Designing a nanobody against a YcfA family protein

The target is a bacterial YcfA family protein: MSEDRFMRGNEFIKKIQKLAKKRGISETVNSSRGKGSHVTLYFGERLTIVRNPKDELKTGTLKAMLSQLGITQNDLNDV

The starting nanobody, numbered sequentially along its chain, is: QVQLQESGGGLVQAGGSLRLSCAASGNDSVFDLMGWYRQAPGKEREFVAAITDDGRTNYADSVKGRFTISRDNAKNTVYLQMNSLKPEDTAVYYCASDQVDYWGQGTQVTVSS

Here is the predicted structure of the unmutated complex.
Amino acid sequence: MSEDRFMRGNEFIKKIQKLAKKRGISETVNSSRGKGSHVTLYFGERLTIVRNPKDELKTGTLKAMLSQLGITQNDLNDV
Amino acid sequence: QVQLQESGGGLVQAGGSLRLSCAASGNDSVFDLMGWYRQAPGKEREFVAAITDDGRTNYADSVKGRFTISRDNAKNTVYLQMNSLKPEDTAVYYCASDQVDYWGQGTQVTVSS
């Protein structure tokens, strides 16, 4: 298992922001009012949720978020 | 605990339509973004569509324009209207919570030519 590199939600957000800038596409982070630390992360026409930005992302969660944004792990690694 | 139950699958001819439903219950803290995934035999599970609790939608390119995701927050239910179905849409369709923390049992959709 590759647990030694658990990315946190806020690290994921930063990487997506960098990727969006690199590709020249729109990106927005919207904080959910009244829903604790949830943020909605927009990436072009795609979106995902980051439940608790300070928490580590489980491998399955990360895979799902990448799929929702239409990007790959390699895309994330390039930033 | 979270329970997700899909329904509405079946056999349909190409060009036809189906409407899937996903009833969600339990801890609603994971229902901000709900979505549909599908898995064809021998393939990886793939993203289909998702919808936020305020109605914003996200679609895979392969279904955009043919499928419509919606939700009824009062019933805590998410729907997938599938139009212009193609044989390549044949798969087990799964409903999933926000971060795919939980999956439903799946409902089979079979599109015959």
């Amino acid at each position: 298992m590759s647990e030694d590199r658990f990315m946190r939600g806020n690290e994921f957000i930063k990487k997506i922001q960098k990727l969006a800038k690199k590709r020249g596409i729109s990106e927005t982070v919207n904080s959910s009012r009244g829903k604790g630390s949830h943020v909605t992360l927009y990436f072009g026409e795609r979106l995902t949720i980051v439940r608790n930005p300070k928490d580590e992302l489980k491998t399955g969660t990360l895979k799902a978020m990448l799929s929702q944004l239409g990007i790959t792990q390699n895309d994330l690694n390039d930033v | 605990q979270v329970q997700l139950q899909e329904s509405g699958g079946g056999l349909v001819q190409a060009g036809g339509s189906l409407r899937l439903s996903c009833a969600a219950s339990g801890n609603d803290s994971v229902f901000d973004l709900m979505g549909w995934y599908r898995q064809a035999p021998g393939k990886e599970r793939e993203f289909v569509a998702a919808i936020t609790d305020d109605g914003r939608t996200n679609y895979a390119d392969s279904v955009k324009g043919r499928f419509t995701i919606s939700r009824d927050n009062a019933k805590n239910t998410v729907y997938l209207q599938m139009n212009s179905l193609k044989p390549e849409d044949t798969a087990v369709y799964y409903c999933a919570s926000d971060q795919v923390d939980y999956w439903g049992q799946g409902t089979q959709v079979t599109v015959s030519s």

All structures and binding effects here are model predictions, and experiments might show something different.

1. The first variant is Y59R, in the nanobody's CDR2, where the backbone of Tyr59 hydrogen-bonds to target Arg46. Predicted binding is essentially unchanged, so the starting design remains the incumbent. Arg59 only grazes Arg46, and the loss of that hydrogen bond carries no evident cost.

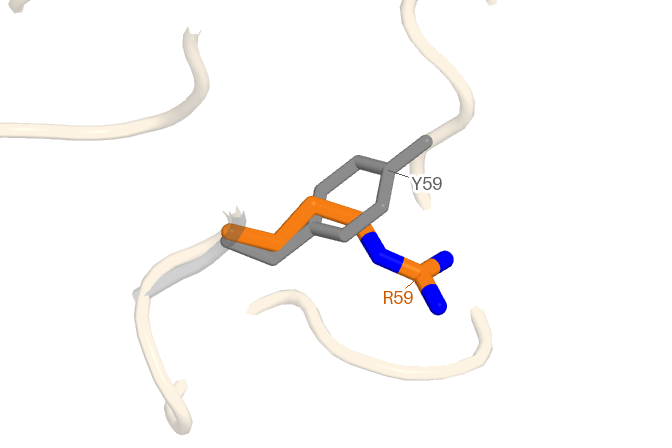
Y59R, with no target residue near enough to draw; close-ups show the old side chain in gray, the new one in orange and target residues in blue. Dashes in these pictures mark polar contacts in a single prediction; only those that persist from model to model count as bonds in the text.

2. N58H changes the neighboring CDR2 residue. Asn58 rests against target Arg46 and hydrogen-bonds to the backbone of target Leu47 and Gln68. The variant is far inferior by the score and is discarded. The model cannot place it reliably, so there are no new contacts to read, but a ring may be too bulky this close to the target's backbone.

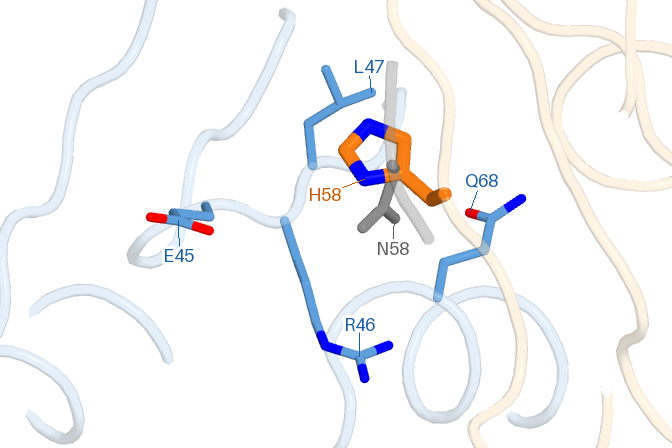
N58H with target Glu45, Arg46, Leu47 and Gln68.

3. In CDR3, Q99L replaces a glutamine that hydrogen-bonds to the backbone of target Ile49 and, through its own backbone, to Thr61, which it also leans against. Computed binding holds level, and the incumbent stays. Leu99 nestles against Ile49, Thr61 and Met65, while CDR1 loses contacts with target Lys35, Leu47 and Arg51. The added hydrophobic contact may roughly offset what is lost.

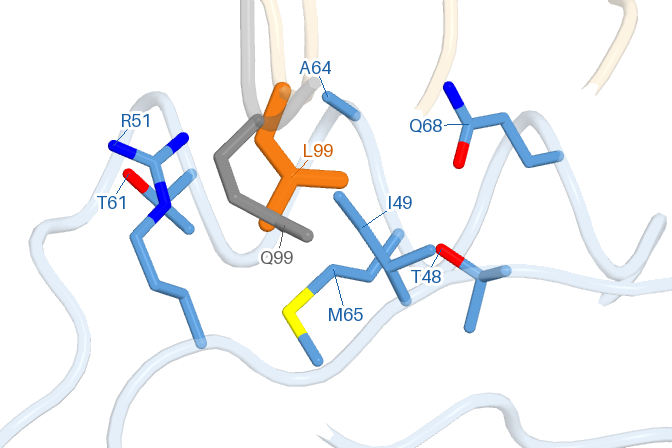
Q99L among target residues including Ile49, Thr61, Met65 and Gln68.

4. D53E lengthens a CDR2 aspartate that forms a salt bridge with target Lys35. The score does not separate it from the incumbent, and it is not kept. Glu53 makes the same bridge, probably because a flexible lysine can meet an acid of either length.

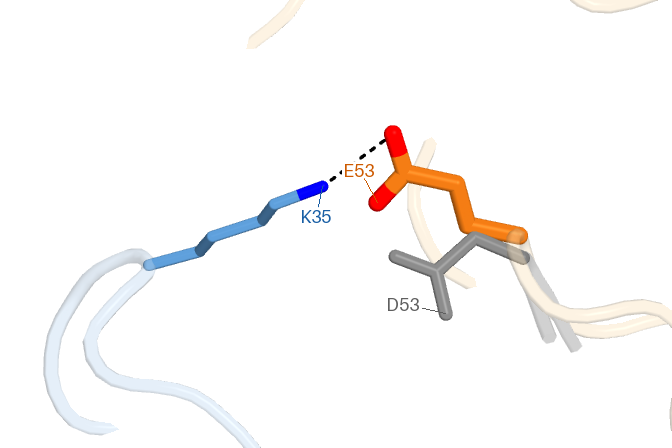
D53E beside target Lys35.

5. V30D puts an acid in CDR1, where Val30 touches target Arg51. Predicted binding is about the same, leaving the incumbent in place. Asp30 finds no lasting partner, and binder Leu33 slips away from target Thr48. Proximity to an arginine is apparently not enough to make a salt bridge.

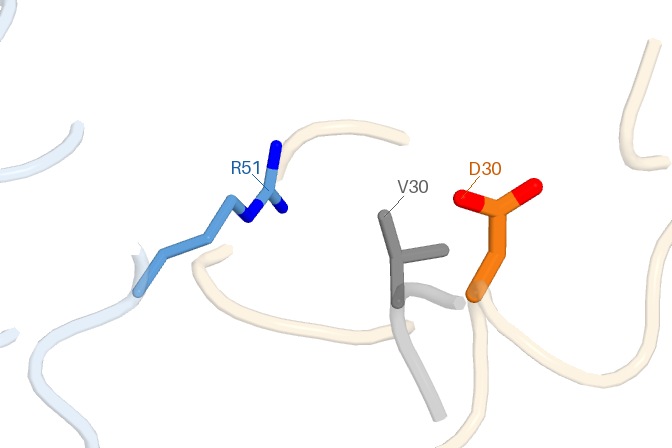
V30D near target Arg51.

6. N58Y swaps in tyrosine for the asparagine that lies against target Arg46 and bonds to the backbone of Leu47 and Gln68. Computed binding goes down sharply, and Asn58 stays. As with histidine, no dependable binding geometry emerges, which strengthens the suspicion that this site has no room for a ring.

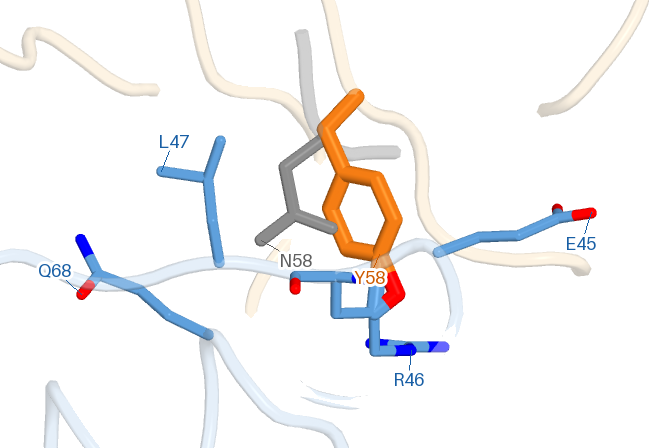
N58Y with target Glu45, Arg46, Leu47 and Gln68.

7. D32F alters CDR1, where Asp32 forms a salt bridge with target Lys35 and both touches and hydrogen-bonds to His38. Predicted binding is stronger, and this variant becomes the incumbent. Phe32 keeps the contact with His38 but neither polar bond. Binder Val30 also loses target Arg51, and Leu33 loses Leu47 and Thr48. The contacts alone do not explain the gain; perhaps the aspartate paid more to shed its water than its bonds returned.

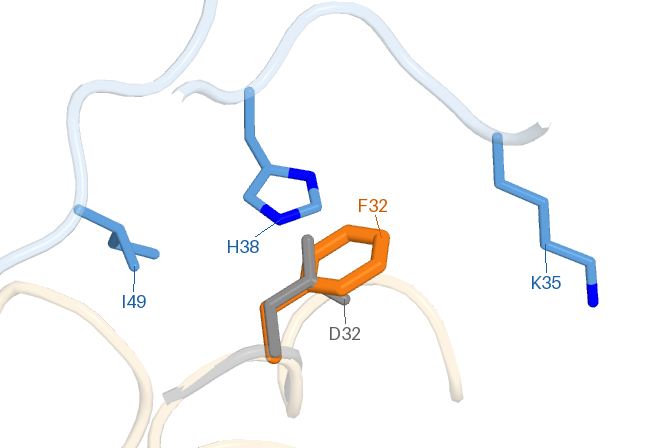
D32F alongside target Lys35, His38 and Ile49.

8. Y59D places an acid at the CDR2 position whose backbone hydrogen-bonds to target Arg46. It is inferior by the score, so Tyr59 is retained. Asp59 makes only glancing contact with Arg46. Arginine here lost the same hydrogen bond without penalty, so the cause probably lies elsewhere, possibly in how aspartate affects the nanobody's local structure.

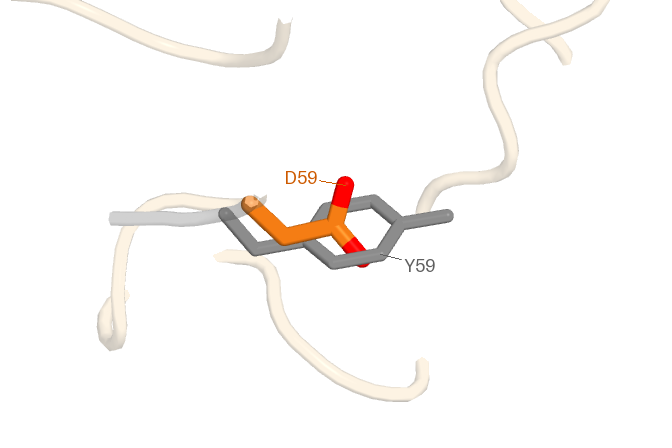
Y59D, with no target residue close enough to be drawn.

9. D98E extends a CDR3 aspartate that lies against target Ile49, pairs with Arg51 and hydrogen-bonds through its backbone to Gln68. Computed binding scarcely moves, and the incumbent stands. Glu98 preserves the salt bridge and backbone bond but gives up Ile49, while binder Val100 loses target Ala64. The longer reach seems to offer nothing extra.

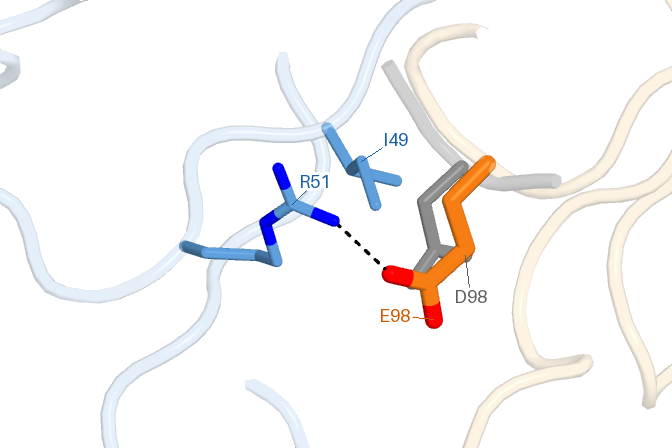
D98E next to target Ile49 and Arg51.

10. N58D exchanges an amide for an acid of nearly the same shape. In the incumbent, Asn58 contacts target Arg46 and Leu47 and bonds to the backbone of Leu47 and Gln68. Predicted binding is much weaker, and the mutation is dropped. The modelled complex is too uncertain to interpret, but bulk cannot be the problem this time. Aspartate cannot donate hydrogen bonds as the amide does, and its charge may sit badly near backbone carbonyls and target Glu45.

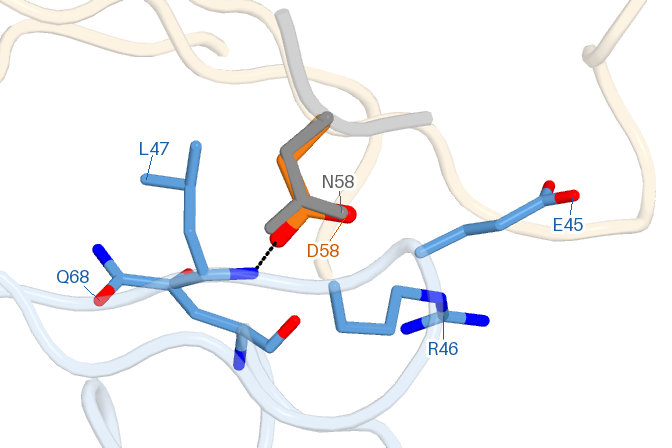
N58D with target Glu45, Arg46, Leu47 and Gln68.

11. F32Y adds a hydroxyl to the CDR1 ring that rests on target His38. The two designs are comparable by the score, so Phe32 stays. Tyr32 reaches Ile49 as well as His38, but its hydroxyl makes no hydrogen bond to the target and appears to be merely tolerated.

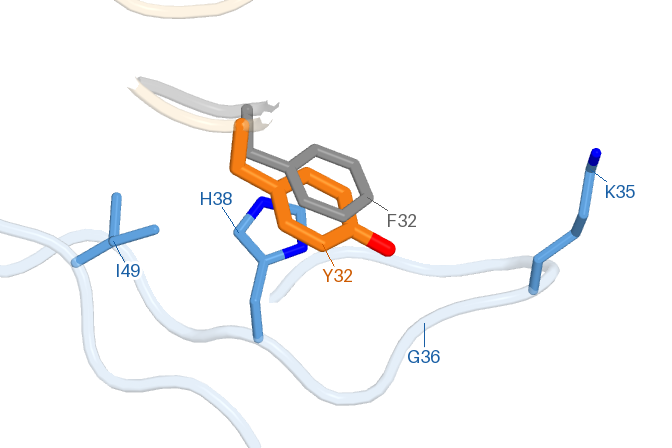
F32Y with target Lys35, Gly36, His38 and Ile49.

12. T57W puts a large aromatic in place of a CDR2 threonine that only brushes target Glu45 and Leu47. Computed binding goes down, and the incumbent is unchanged. Trp57 hardly reaches Leu47, although binder Leu33 regains target Thr48. The contacts give no clear cause; the bulk may disturb CDR2 while adding little to the interface.

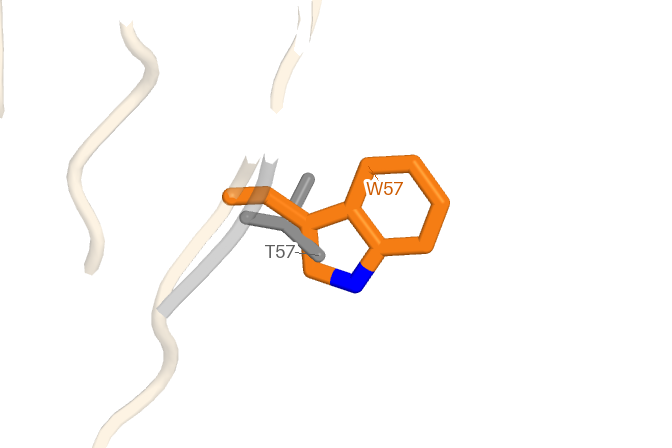
T57W, with no target residue within drawing range.

13. F32A strips away the ring that contacts target His38. Predicted binding stays about level, and Phe32 is carried forward. Even the small Ala32 still touches His38. This suggests that the earlier gain at this position came more from removing aspartate than from adding an aromatic ring.

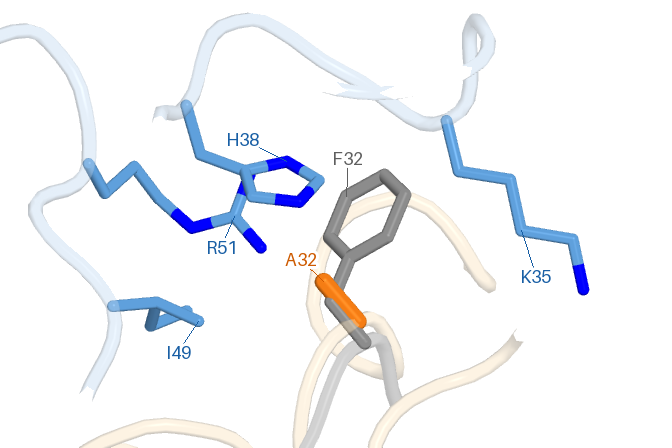
F32A with target Lys35, His38, Ile49 and Arg51.

14. N58S shortens the CDR2 residue that sits against target Arg46 and Leu47 and hydrogen-bonds to the backbone of Leu47 and Gln68. The variant is superior by the score and takes over as the incumbent, carrying D32F/N58S. Ser58 still touches Arg46 and Leu47, though neither hydrogen bond appears in this prediction. A small, uncharged side chain probably fits this tight spot more comfortably, consistent with the poor showing of both rings and the acid.

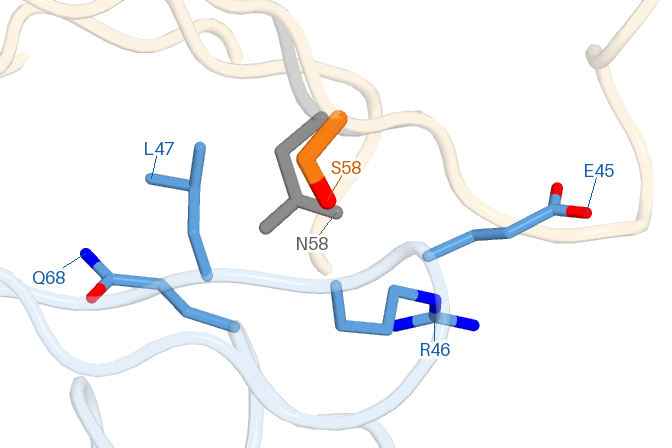
N58S with target Glu45, Arg46, Leu47 and Gln68.

15. F32M substitutes a flexible chain for the ring, which now contacts target Lys35 and His38. Computed binding shows no real change, so phenylalanine remains. Met32 lies along His38, Ile49 and Arg51. With four uncharged residues of different shapes faring alike, precise fit seems to matter little here.

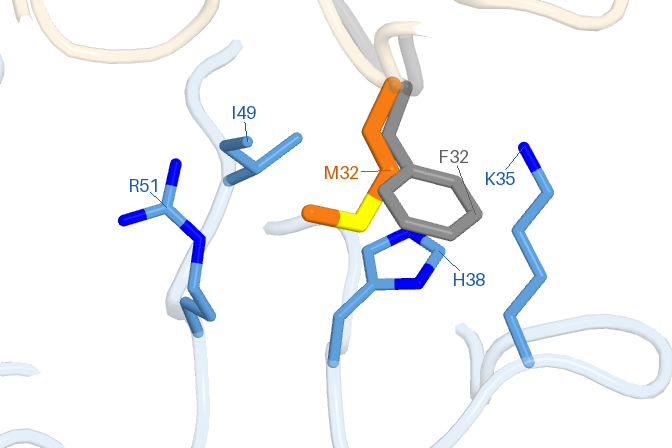
F32M with target Lys35, His38, Ile49 and Arg51.

16. D98N removes the charge from CDR3's Asp98, which touches target Ile49 and Arg51, forms a salt bridge with the latter and bonds through its backbone to Gln68. Computed binding goes up, making D32F/N58S/D98N the incumbent. Asn98 keeps Ile49 and the backbone bond but lets go of Arg51, while binder Phe32 gains contact with both Ile49 and Arg51. A neutral residue may be easier to bury beside Ile49, which would also fit glutamate's lack of benefit.

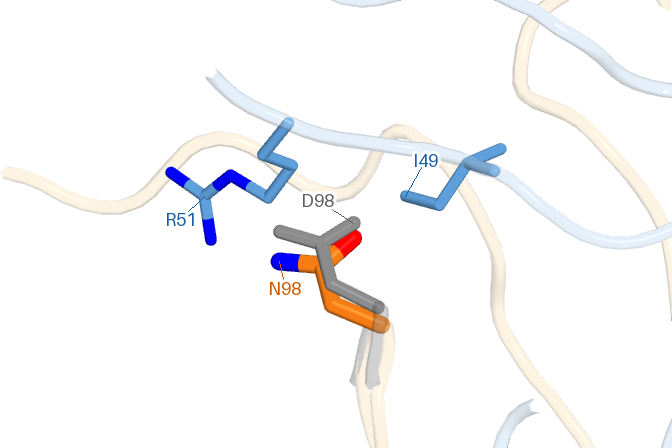
D98N next to target Ile49 and Arg51.

17. S58H tests histidine in this new background, where Ser58 contacts target Arg46 and Leu47 and now hydrogen-bonds to the Leu47 backbone. Predicted binding is far weaker, and serine is kept. Again the model settles on no trustworthy arrangement. The mutations in CDR1 and CDR3 have apparently made no room for a ring here.

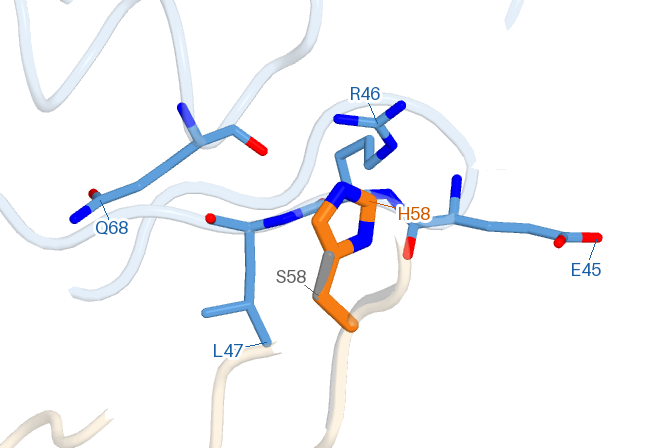
S58H laid onto the earlier design's pose, with target Glu45, Arg46, Leu47 and Gln68.

18. Q99H changes a well-connected CDR3 residue. Gln99 now hydrogen-bonds to target Thr48, Gln68 and the Ile49 backbone, and nestles against Ile49, Thr61 and Met65. The variant is on a par with the incumbent by the score and is not adopted. His99 retains those nonpolar contacts and the Ile49 bond but loses the other hydrogen bonds, and binder Val100 loses target Ala64. As with leucine, filling the space seems to matter more than the particular bonds.

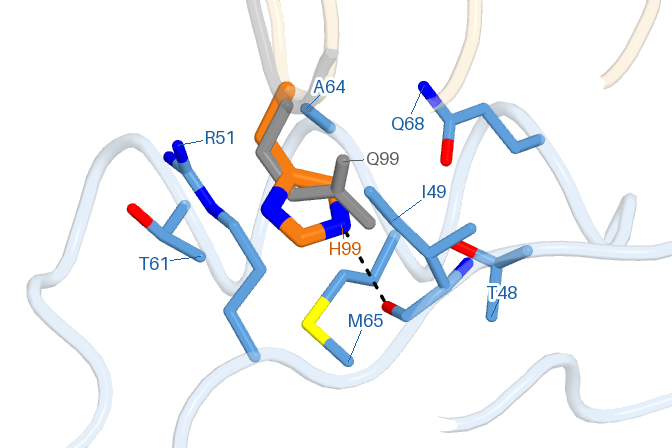
Q99H among target residues including Thr48, Ile49, Thr61, Met65 and Gln68.

19. S29D introduces an acid at a CDR1 serine that has no consistent contact with the target. Predicted binding is much the same, and the incumbent holds. Asp29 just skims target Arg51, and binder Arg56 picks up a hydrogen bond to target Tyr42. Like position 30, this one is probably too peripheral to pair firmly with Arg51.

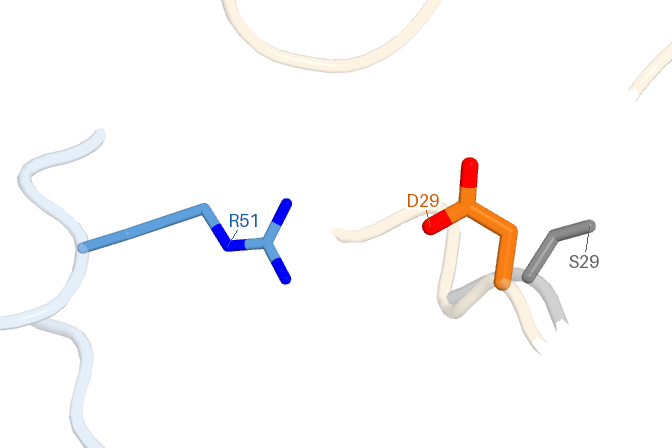
S29D near target Arg51.

The best design overall is variant 16, D32F/N58S/D98N. Its predicted binding is far stronger than that of the start, and its interface is modelled with confidence. Its sequence is: QVQLQESGGGLVQAGGSLRLSCAASGNDSVFFLMGWYRQAPGKEREFVAAITDDGRTSYADSVKGRFTISRDNAKNTVYLQMNSLKPEDTAVYYCASNQVDYWGQGTQVTVSS

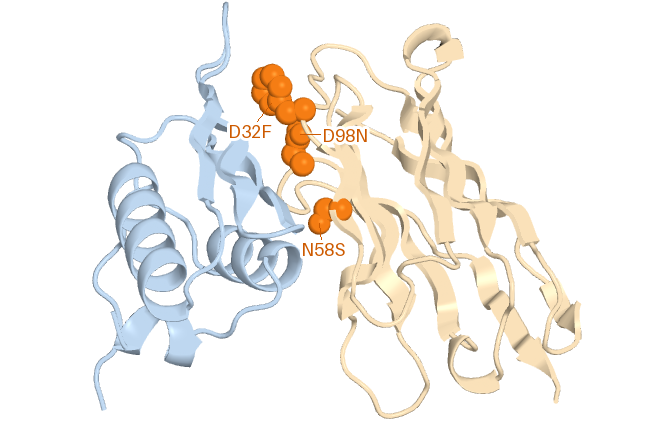
The whole final complex, with the target in pale blue, the nanobody in pale orange and the side chains that differ from the start as orange spheres.

The predictions favor a binder that covers the target's strand from Arg46 to Arg51 and the helix from Thr61 to Gln68. Along the strand, binder Phe32 meets Ile49, Arg51 and nearby His38, Leu33 covers Leu47 and Ile49, and Thr52 and Ser58 also lie against Leu47. Binder Gln99 spans strand and helix. On the helix, binder Tyr37 and the backbone of Asn98 hydrogen-bond to Gln68, Phe47 rests on Ser67 and Gln68, and Val100 touches Ala64. Salt bridges remain from binder Lys64 to target Glu45 and from binder Asp101 to target Arg51, though neither was tested by mutation.

Binder position 58 is the most demanding of those tried: the predictions favor a small, neutral serine and strongly disfavor histidine, tyrosine and aspartate. Position 32 does well with uncharged residues from alanine to tyrosine, and position 98 prefers asparagine to either acid. Position 99 accepts glutamine, leucine or histidine, all of which reach target Ile49, Thr61 and Met65.

The predictions also argue against tryptophan at binder position 57 and aspartate at 59, and show no benefit from acids at 29 or 30. Although the target presents several basic residues, the modelled binding improves when the aspartates at 32 and 98 give way to neutral side chains, even at the price of their salt bridges.